# A helical minibinder for the aromatic site of HolC

A phenylalanine in a surface loop anchors the site on our target, HolC, the chi subunit of DNA polymerase III from Desulfarculus. A 68-residue minibinder meets this ring with two of its helices.

Target sequence: MELEFVNLKQCGRAPGEAVARLAAWHWRQGARVLILAADPRQAAGLDALLWTFDPASFVPHALAGGADQADEPVLISQEPANLNHASVLIMTKPPASPQAVPPGFQRVIVLIPLEDGPDLHACRDCFRLARDQGLNPAHATSLPL

Starting binder: MSEEEFEKKVDRFYKKIHKEGREIKDRVKTEEQERVYDEIIEILRGPLTEEDMERIDELMRQLKELLQ

This is the structural model for those sequences.
């Protein structure tokens, strides 16, 4: 498992735009992507954003729950289960620890929260724990798109 | 038409155009094909009206004719 923490503050991007850019990039590289949204409103916003942020990309995506969700190359879900056979997981809310990362993904991308607070502190603790456990977590300060 | 019904229409339209776009984007080669393709892309950058969807359908038909 490759674990990457994306610093939204240093990237200068809103969380939704960062997710959209990361999902589009990894899909273009031939990966299937699961986006784990924190709540239904965020999921709906990400779905809408993927239609318009880079229209020439034509990123195929859907919200989870449809009959054909297993066939979607990019799937937006609130369940941590690998519903679309994804190799890349994007987590919009940081896990409490490396052990809380859903299993079965080759690459896991965690967004570091923009705002100072408990989620940011938990995210930093998760990074430190991952490093101490030898997982060699990456810290990204720019996005590939 | 209700707002909910229109939103569903727009969603179905996006799905259709994205599927077609993925099938043709790498086939766009000539300057004329690129101009038609770029107009489709520019309309897709903003929120879609019914007129926009009709315009994109016509542009896509034109682009497909230019491709074969």
């Amino acid at each position: 498992m490759e674990l990457e923490f994306v610093n939204l503050k240093q990237c200068g991007r809103a969380p939704g735009e960062a997710v959209a850019r990361l999902a589009a990039w990894h899909w273009r590289q031939g990966a299937r992507v699961l986006i784990l949204a924190a709540d239904p409103r965020q999921a709906a916003g990400l779905d809408a954003l993927l239609w318009t942020f880079d229209p020439a990309s034509f990123v195929p995506h859907a919200l989870a729950g449809g009959a054909d969700q297993a066939d979607e190359p990019v799937l937006i879900s609130q369940e941590p289960a690998n519903l679309n056979h994804a190799s890349v997981l994007i987590m919009t809310k940081p896990p409490a620890s490396p052990q809380a990362v859903p299993p079965g993904f080759q690459r896991v991308i965690v967004l570091i929260p923009l705002e100072d607070g408990p989620d940011l502190h938990a995210c930093r603790d998760c990074f430190r724990l991952a490093r101490d456990q030898g997982l060699n977590p990456a810290h990204a300060t720019s996005l590939p798109l | 038409m209700s707002e909910e019904e229109f939103e569903k229409k727009v969603d179905r339209f996006y799905k259709k155009i994205h599927k077609e776009g993925r099938e043709i984007k790498d086939r766009v080669k000539t300057e004329e094909q690129e101009r038609v393709y770029d107009e489709i892309i520019e309309i897709l950058r903003g929120p879609l009206t019914e007129e926009d969807m009709e315009r994109i359908d016509e542009l896509m038909r034109q682009l497909k004719e230019l491709l074969q």

All structures and outcomes described here come from computation, with nothing measured in the laboratory.

In the binder's first helix, Tyr14, Lys15 and His18 lie against HolC Trp51, while His18, Arg22 and Lys25 meet the loop phenylalanine, HolC Phe58. From the second helix, Tyr37 and Ile41 reach the same ring, and Ile41, Leu44 and Arg45 rest on HolC Pro55.

Each variant is made from the running best, initially the starting binder, and compared with it. Swaps carry forward only when their variant becomes the running best. Residues belong to the binder unless assigned to HolC.

## The first helix and the aromatic rings

The first variant combines Ile17Gly with Lys25Leu, and its predicted affinity is much lower. Ile17 only grazes HolC Phe58, but Lys25 lies along that ring and hydrogen-bonds to the backbone of HolC Ser57. Leucine's side chain cannot make that bond, and glycine tends to loosen a helix. The variant cannot be placed reliably on the target, so both explanations are inferences.

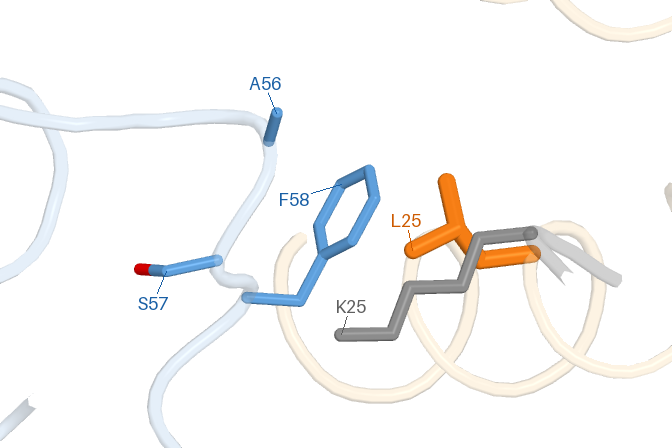
Lys25Leu, overlaid on the earlier pose near HolC Ser57 and Phe58, with the old side chain gray, the new one orange and target residues blue. Throughout, dashed lines are the polar contacts of just the one model drawn; a bond that most other predictions lack is treated as absent in the text.

Asp11Val with Ile17Phe leaves predicted binding about the same. Valine removes a negative charge close to HolC Asp47, and Phe17 settles against HolC Phe58. Tyr14 gains contact with HolC Thr52, and Arg45 forms a salt bridge with HolC Asp54. Losses may offset these gains: Arg22 gives up its contact with HolC Trp27 and its hydrogen bond to the HolC Phe58 backbone, and Tyr37 leaves that phenylalanine. Neither swap is kept.

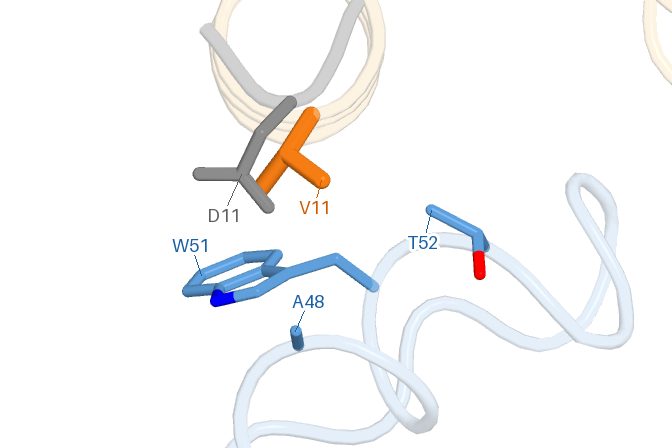
Asp11Val beside HolC Ala48, Trp51 and Thr52, with the old binder overlaid on the new pose.

With Ile17Val and Gly21Tyr, the design is less likely to bind, by the model. Both original residues just brush HolC Phe58. Tyrosine may be too bulky for the space above the glycine, and valine is a poor helix former, but there is no dependable pose to check either idea.

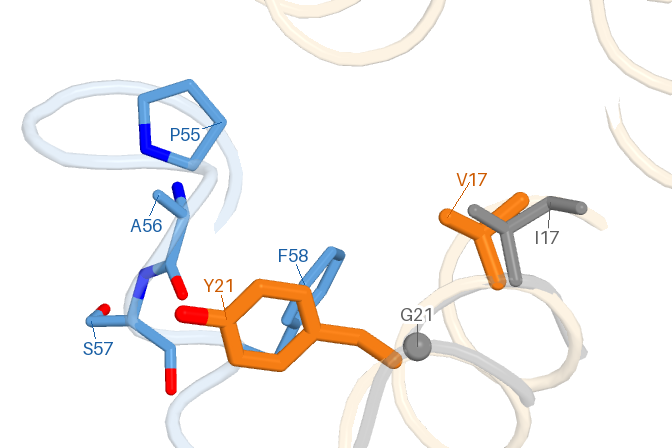
Gly21Tyr and Ile17Val, overlaid on the earlier pose near HolC Pro55 through Phe58.

Pairing Tyr14Arg with His18Tyr makes predicted binding much weaker. Tyr14 lies against HolC Trp51, and His18 touches both HolC Trp51 and Phe58. The new arrangement is uncertain, but trading one ring for a flexible cation while enlarging the other plausibly spoils this aromatic cluster.

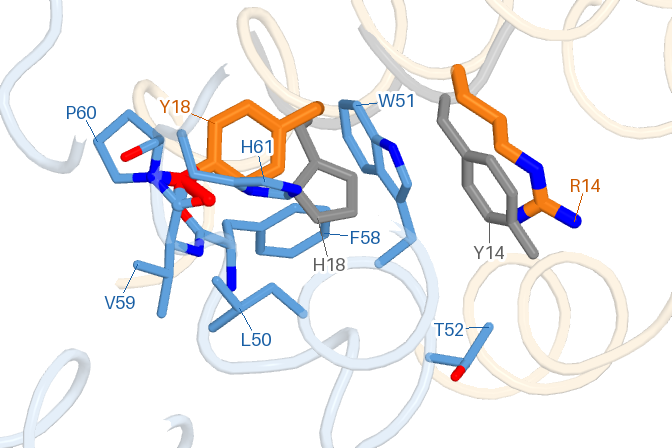
His18Tyr and Tyr14Arg near HolC Trp51, Thr52 and Phe58.

## Where both helices meet the target

Gly21Met, Ile24Val and Leu44Lys together lower predicted affinity. Beforehand, Gly21 skims HolC Phe58, Ile24 has no lasting target contact, and Leu44 rests on HolC Pro55. No trustworthy complex emerges afterward, so the contacts cannot show which swap, or which combination, is responsible.

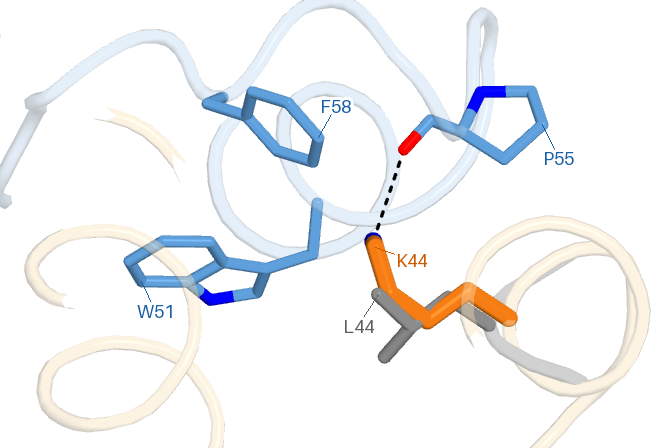
Leu44Lys near HolC Trp51, Pro55 and Phe58.

The variant carrying Arg22Ile and Ile41Val is far less likely to bind, by the model. Arg22 stretches across HolC Trp27, Phe58 and Pro60 and donates a hydrogen bond to the phenylalanine's backbone. Isoleucine has neither that reach nor a side-chain donor. Valine also trims Ile41, which covers HolC Pro55, Ala56 and Phe58. The pose is unresolved, but both helices may lose their hold on the loop.

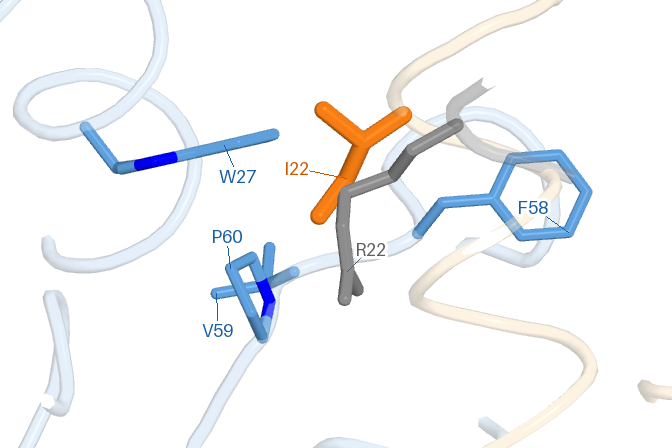
Arg22Ile beside HolC Trp27, Phe58 and Pro60.

For Tyr14Asn with Leu44Ile, predicted affinity is much lower. Asparagine offers little of the flat surface that tyrosine presents to HolC Trp51, and isoleucine changes the shape facing HolC Pro55. Losing the ring is the larger chemical change, though no reliable structure confirms it as the cause.

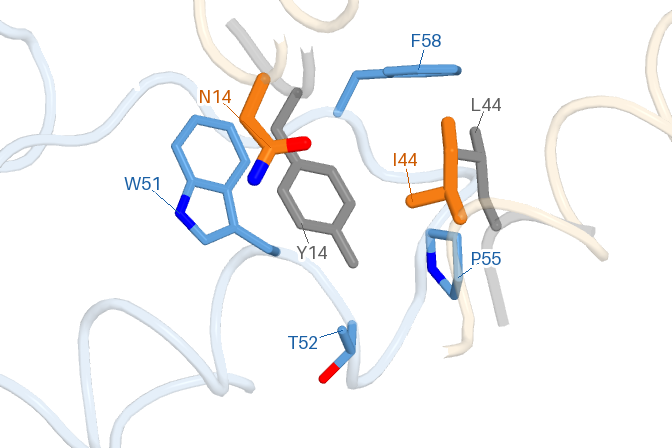
Leu44Ile and Tyr14Asn with HolC Trp51, Thr52, Pro55 and Phe58.

Tyr14Phe and Arg45Gln give much weaker predicted binding. Phenylalanine keeps a ring for HolC Trp51 but drops the hydroxyl, while glutamine shortens and neutralizes the side chain lying on HolC Pro55. The old contacts do not explain so large a loss, and the new ones are uncertain. Even conservative swaps can be costly as a pair.

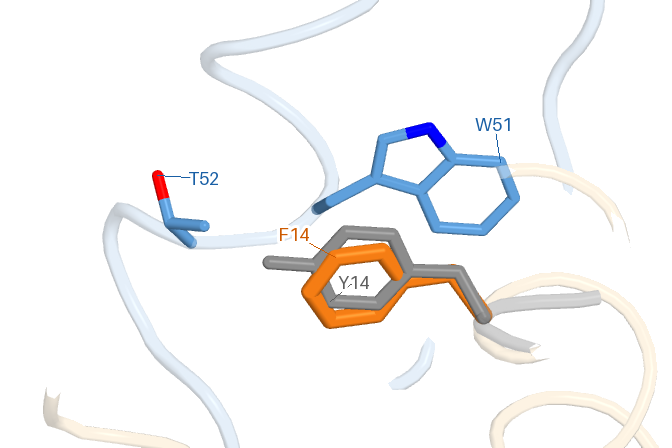
Tyr14Phe beside HolC Trp51 and Thr52.

Combining His18Ala with Leu44Phe sharply lowers predicted affinity. Alanine probably leaves a hollow where histidine meets HolC Trp51 and Phe58, and phenylalanine may crowd HolC Pro55. The model finds no convincing placement, so added bulk on one helix apparently fails to replace bulk lost from the other.

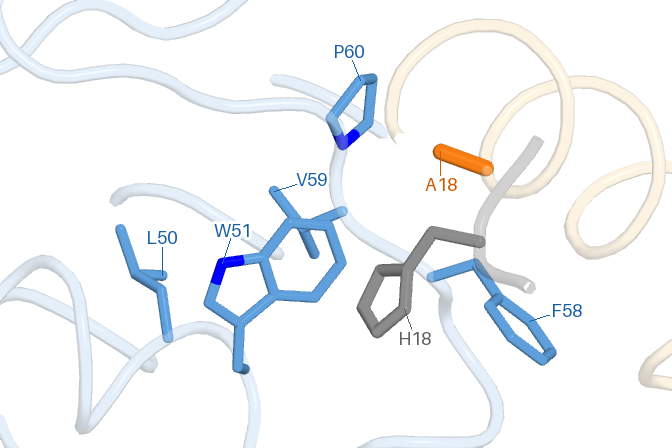
His18Ala near HolC Trp51, Phe58 and Val59.

Tyr14Thr, His18Phe and Leu44Thr make the design much less likely to bind, by the model. Small, polar threonines replace the larger groups covering HolC Trp51 and Pro55, and position 18 keeps a ring but loses its hydrogen-bonding nitrogens. Reduced nonpolar coverage is a reasonable guess, given no settled pose.

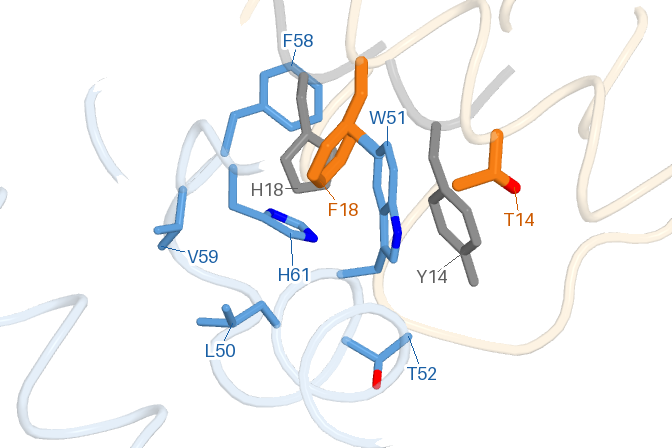
His18Phe and Tyr14Thr near HolC Trp51, Thr52 and Phe58.

## Along the first helix

With Tyr14Arg, Arg22Gln and Lys25Glu, predicted binding is far weaker. The swaps remove a ring from HolC Trp51, shorten the side chain spanning HolC Trp27, Phe58 and Pro60, and take away the donor to the HolC Ser57 backbone. The resulting complex is too uncertain to apportion the loss.

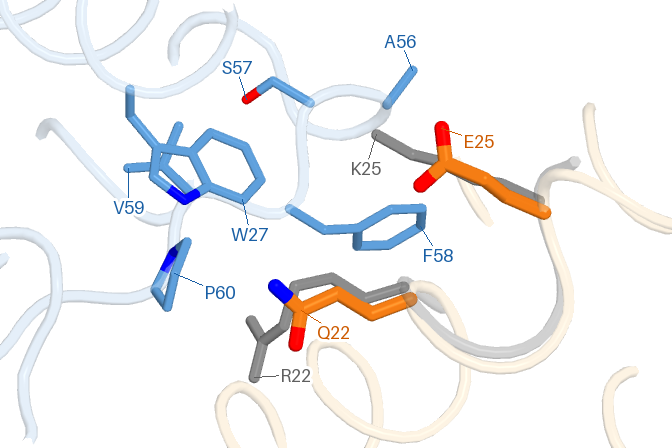
Arg22Gln and Lys25Glu, overlaid on the earlier pose near HolC Trp27, Ser57, Phe58 and Pro60.

Asp11Lys with Lys25Glu gives much higher predicted affinity, and this variant becomes the running best. Where Asp11 faces a like charge, Lys11 forms a salt bridge with HolC Asp47. Glu25 exchanges the bond to HolC Ser57 for a salt bridge with HolC Arg28 and still lies against HolC Phe58. Elsewhere, Tyr14 gains contact with HolC Thr52, His18 bonds to the HolC Trp51 backbone, and Leu44 eases away from HolC Pro55.

Matching charges at both ends of the aromatic patch probably explains the gain, though neither swap is tested alone. Since Lys25Glu also occurs in the preceding variant, the loss there more likely involves Tyr14Arg or Arg22Gln.

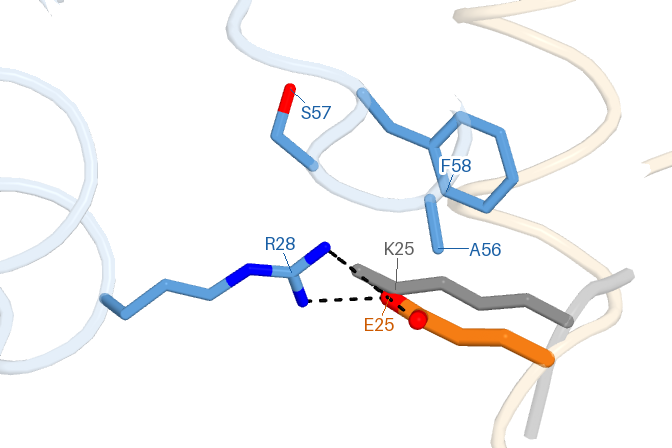
Lys25Glu with HolC Arg28, Ser57 and Phe58.

Adding Lys8Ala and Gly21Met makes predicted binding stronger, and both swaps carry forward. Position 8 has no steady target contact before or after, whereas Met21 presses against HolC Phe58, which glycine hardly reaches. Lys11 also gains contact with HolC Trp51, while His18 loses its hydrogen bond to that residue. Flexible methionine may fill a gap, and alanine may help the helix. The earlier loss with Gly21Met involves different companion swaps and the original charges, so context seems to matter.

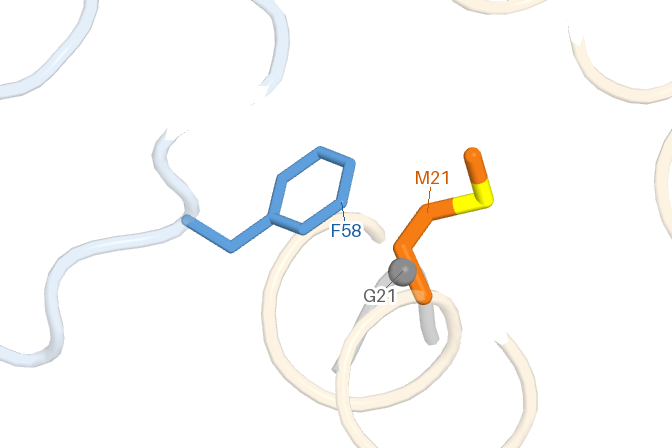
Gly21Met beside HolC Phe58.

## The rim of the site and the surface beyond

Lys11Pro with Leu44Tyr is far less likely to bind, by the model. Proline removes the charge paired with HolC Asp47 and the long side chain lying on HolC Trp51, and it probably distorts the helix. Tyrosine puts a large ring where leucine lightly touches HolC Pro55 and Phe58. Either could contribute, as the variant has no well-defined pose.

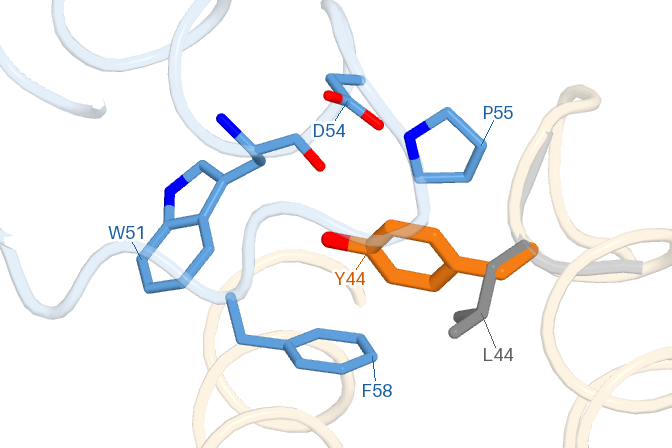
Leu44Tyr, overlaid on the earlier pose near HolC Trp51, Asp54, Pro55 and Phe58.

For Leu44Lys, Gly46Ala and Glu50Asn, predicted affinity is higher, making this the running best. Lys44 replaces leucine's glancing contacts with a hydrogen bond to the HolC Pro55 backbone. Position 46, in a loop, and position 50, in the third helix, have no persistent target contact in either form. The new bond is the most visible explanation, but these companions may act through the fold. Leu44Lys also appears in an earlier variant with lower predicted affinity, so any benefit may depend on its surroundings.

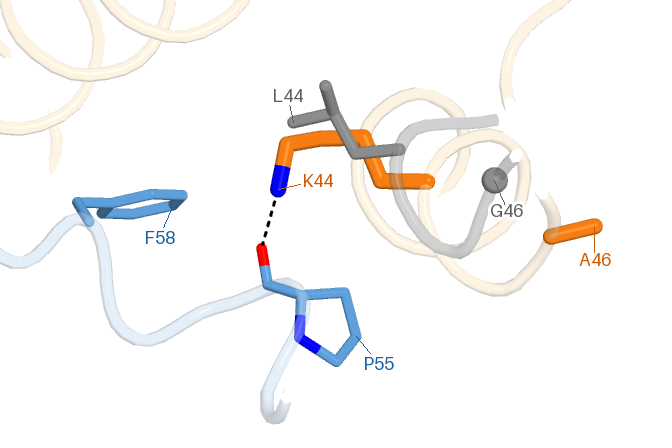
Leu44Lys and Gly46Ala with HolC Pro55 and Phe58.

Lys29Glu and Gln62Glu leave predicted binding essentially unchanged and are not kept. These positions, in a loop and the third helix respectively, engage HolC neither before nor after, which probably explains why the added negative charge matters little.

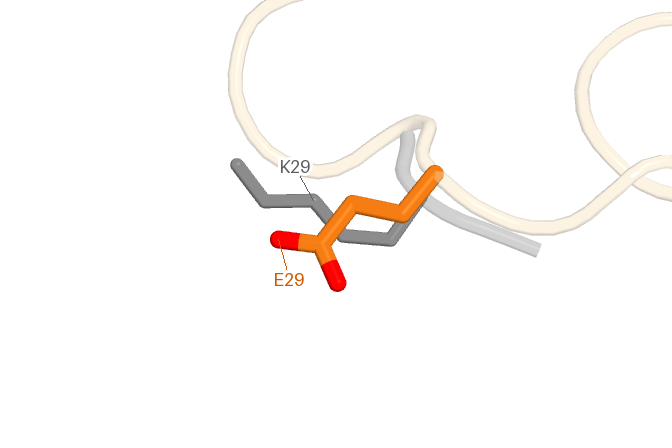
Lys29Glu, with no target residue near enough to show.

Together, Lys11Asp, Glu25Ile and Arg45His make predicted binding much weaker. Aspartate restores the negative charge near HolC Asp47, isoleucine cannot pair with HolC Arg28, and histidine shortens the side chain resting on HolC Pro55. Losing the salt bridges is a likely cause, although the variant's own contacts cannot be established.

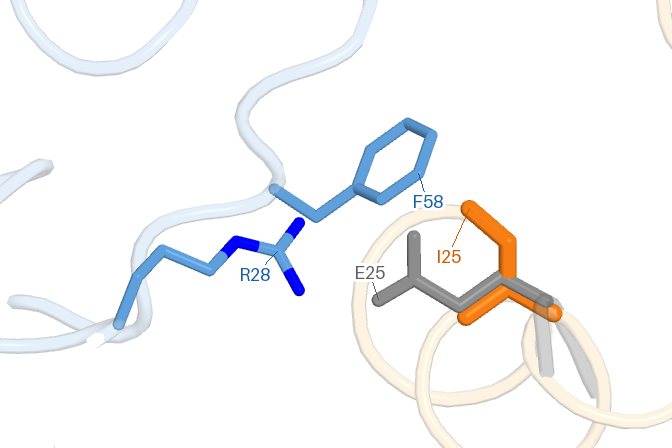
Glu25Ile, overlaid on the earlier pose beside HolC Arg28 and Phe58.

With Asp52Ser and Lys64Leu, predicted affinity holds about level, and the running best stands. Both positions lie in the third helix, and neither the old nor the new side chains make sustained contact with HolC.

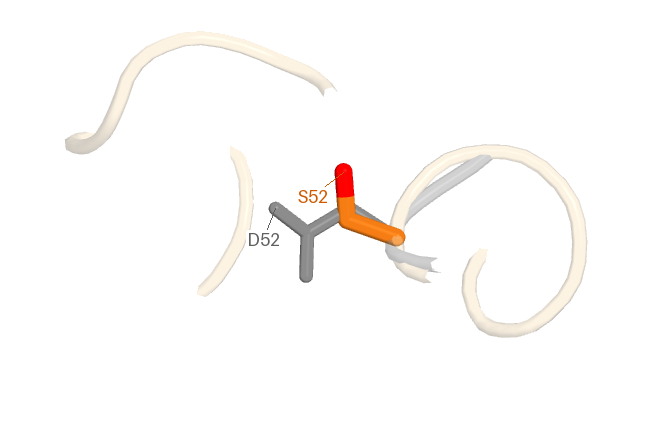
Asp52Ser on the binder, with no target residue close enough to draw.

## The whole interface

The best design overall carries Lys8Ala, Asp11Lys, Gly21Met, Lys25Glu, Leu44Lys, Gly46Ala and Glu50Asn. Its predicted affinity is much higher than the starting binder's, and its interface is modelled with confidence.

Final binder: MSEEEFEAKVKRFYKKIHKEMREIEDRVKTEEQERVYDEIIEIKRAPLTNEDMERIDELMRQLKELLQ

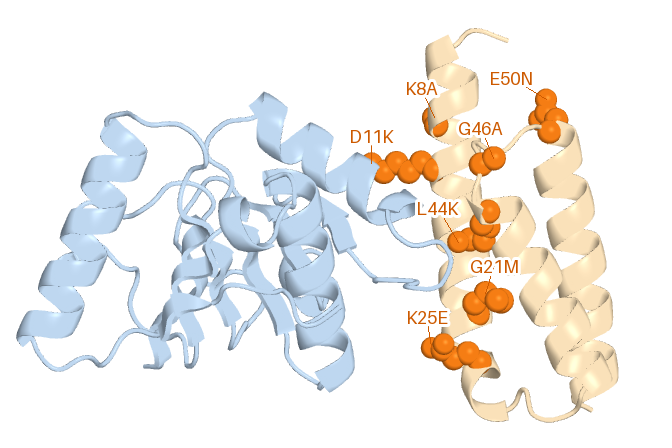
The final complex, with HolC pale blue, the binder pale orange and side chains that differ from the start as orange spheres.

The predictions favor close coverage of HolC Trp51 and Phe58. Tyr14, Lys15 and His18 cover the tryptophan, while His18, a flexible nonpolar Met21, Tyr37 and Ile41 surround the phenylalanine. Arg22 supplies both length and a hydrogen-bond donor for the target's backbone. At the edges, the model favors complementary charges: a positive side chain at position 11 for HolC Asp47 and a negative one at position 25 for HolC Arg28. In that setting, HolC Pro55 is suited by a long donor, Lys44, with Arg45 alongside.

The predictions argue against an acid or proline at position 11, glycine at 17, branched nonpolar residues at 25, and large rings at 21 or 44. Every variant replacing Tyr14, His18, Arg22, Ile41 or Arg45 has much weaker predicted binding. These warnings all come from combined swaps, so none is established for a single position, but the model's preference is to preserve that core and match the target's charges around it.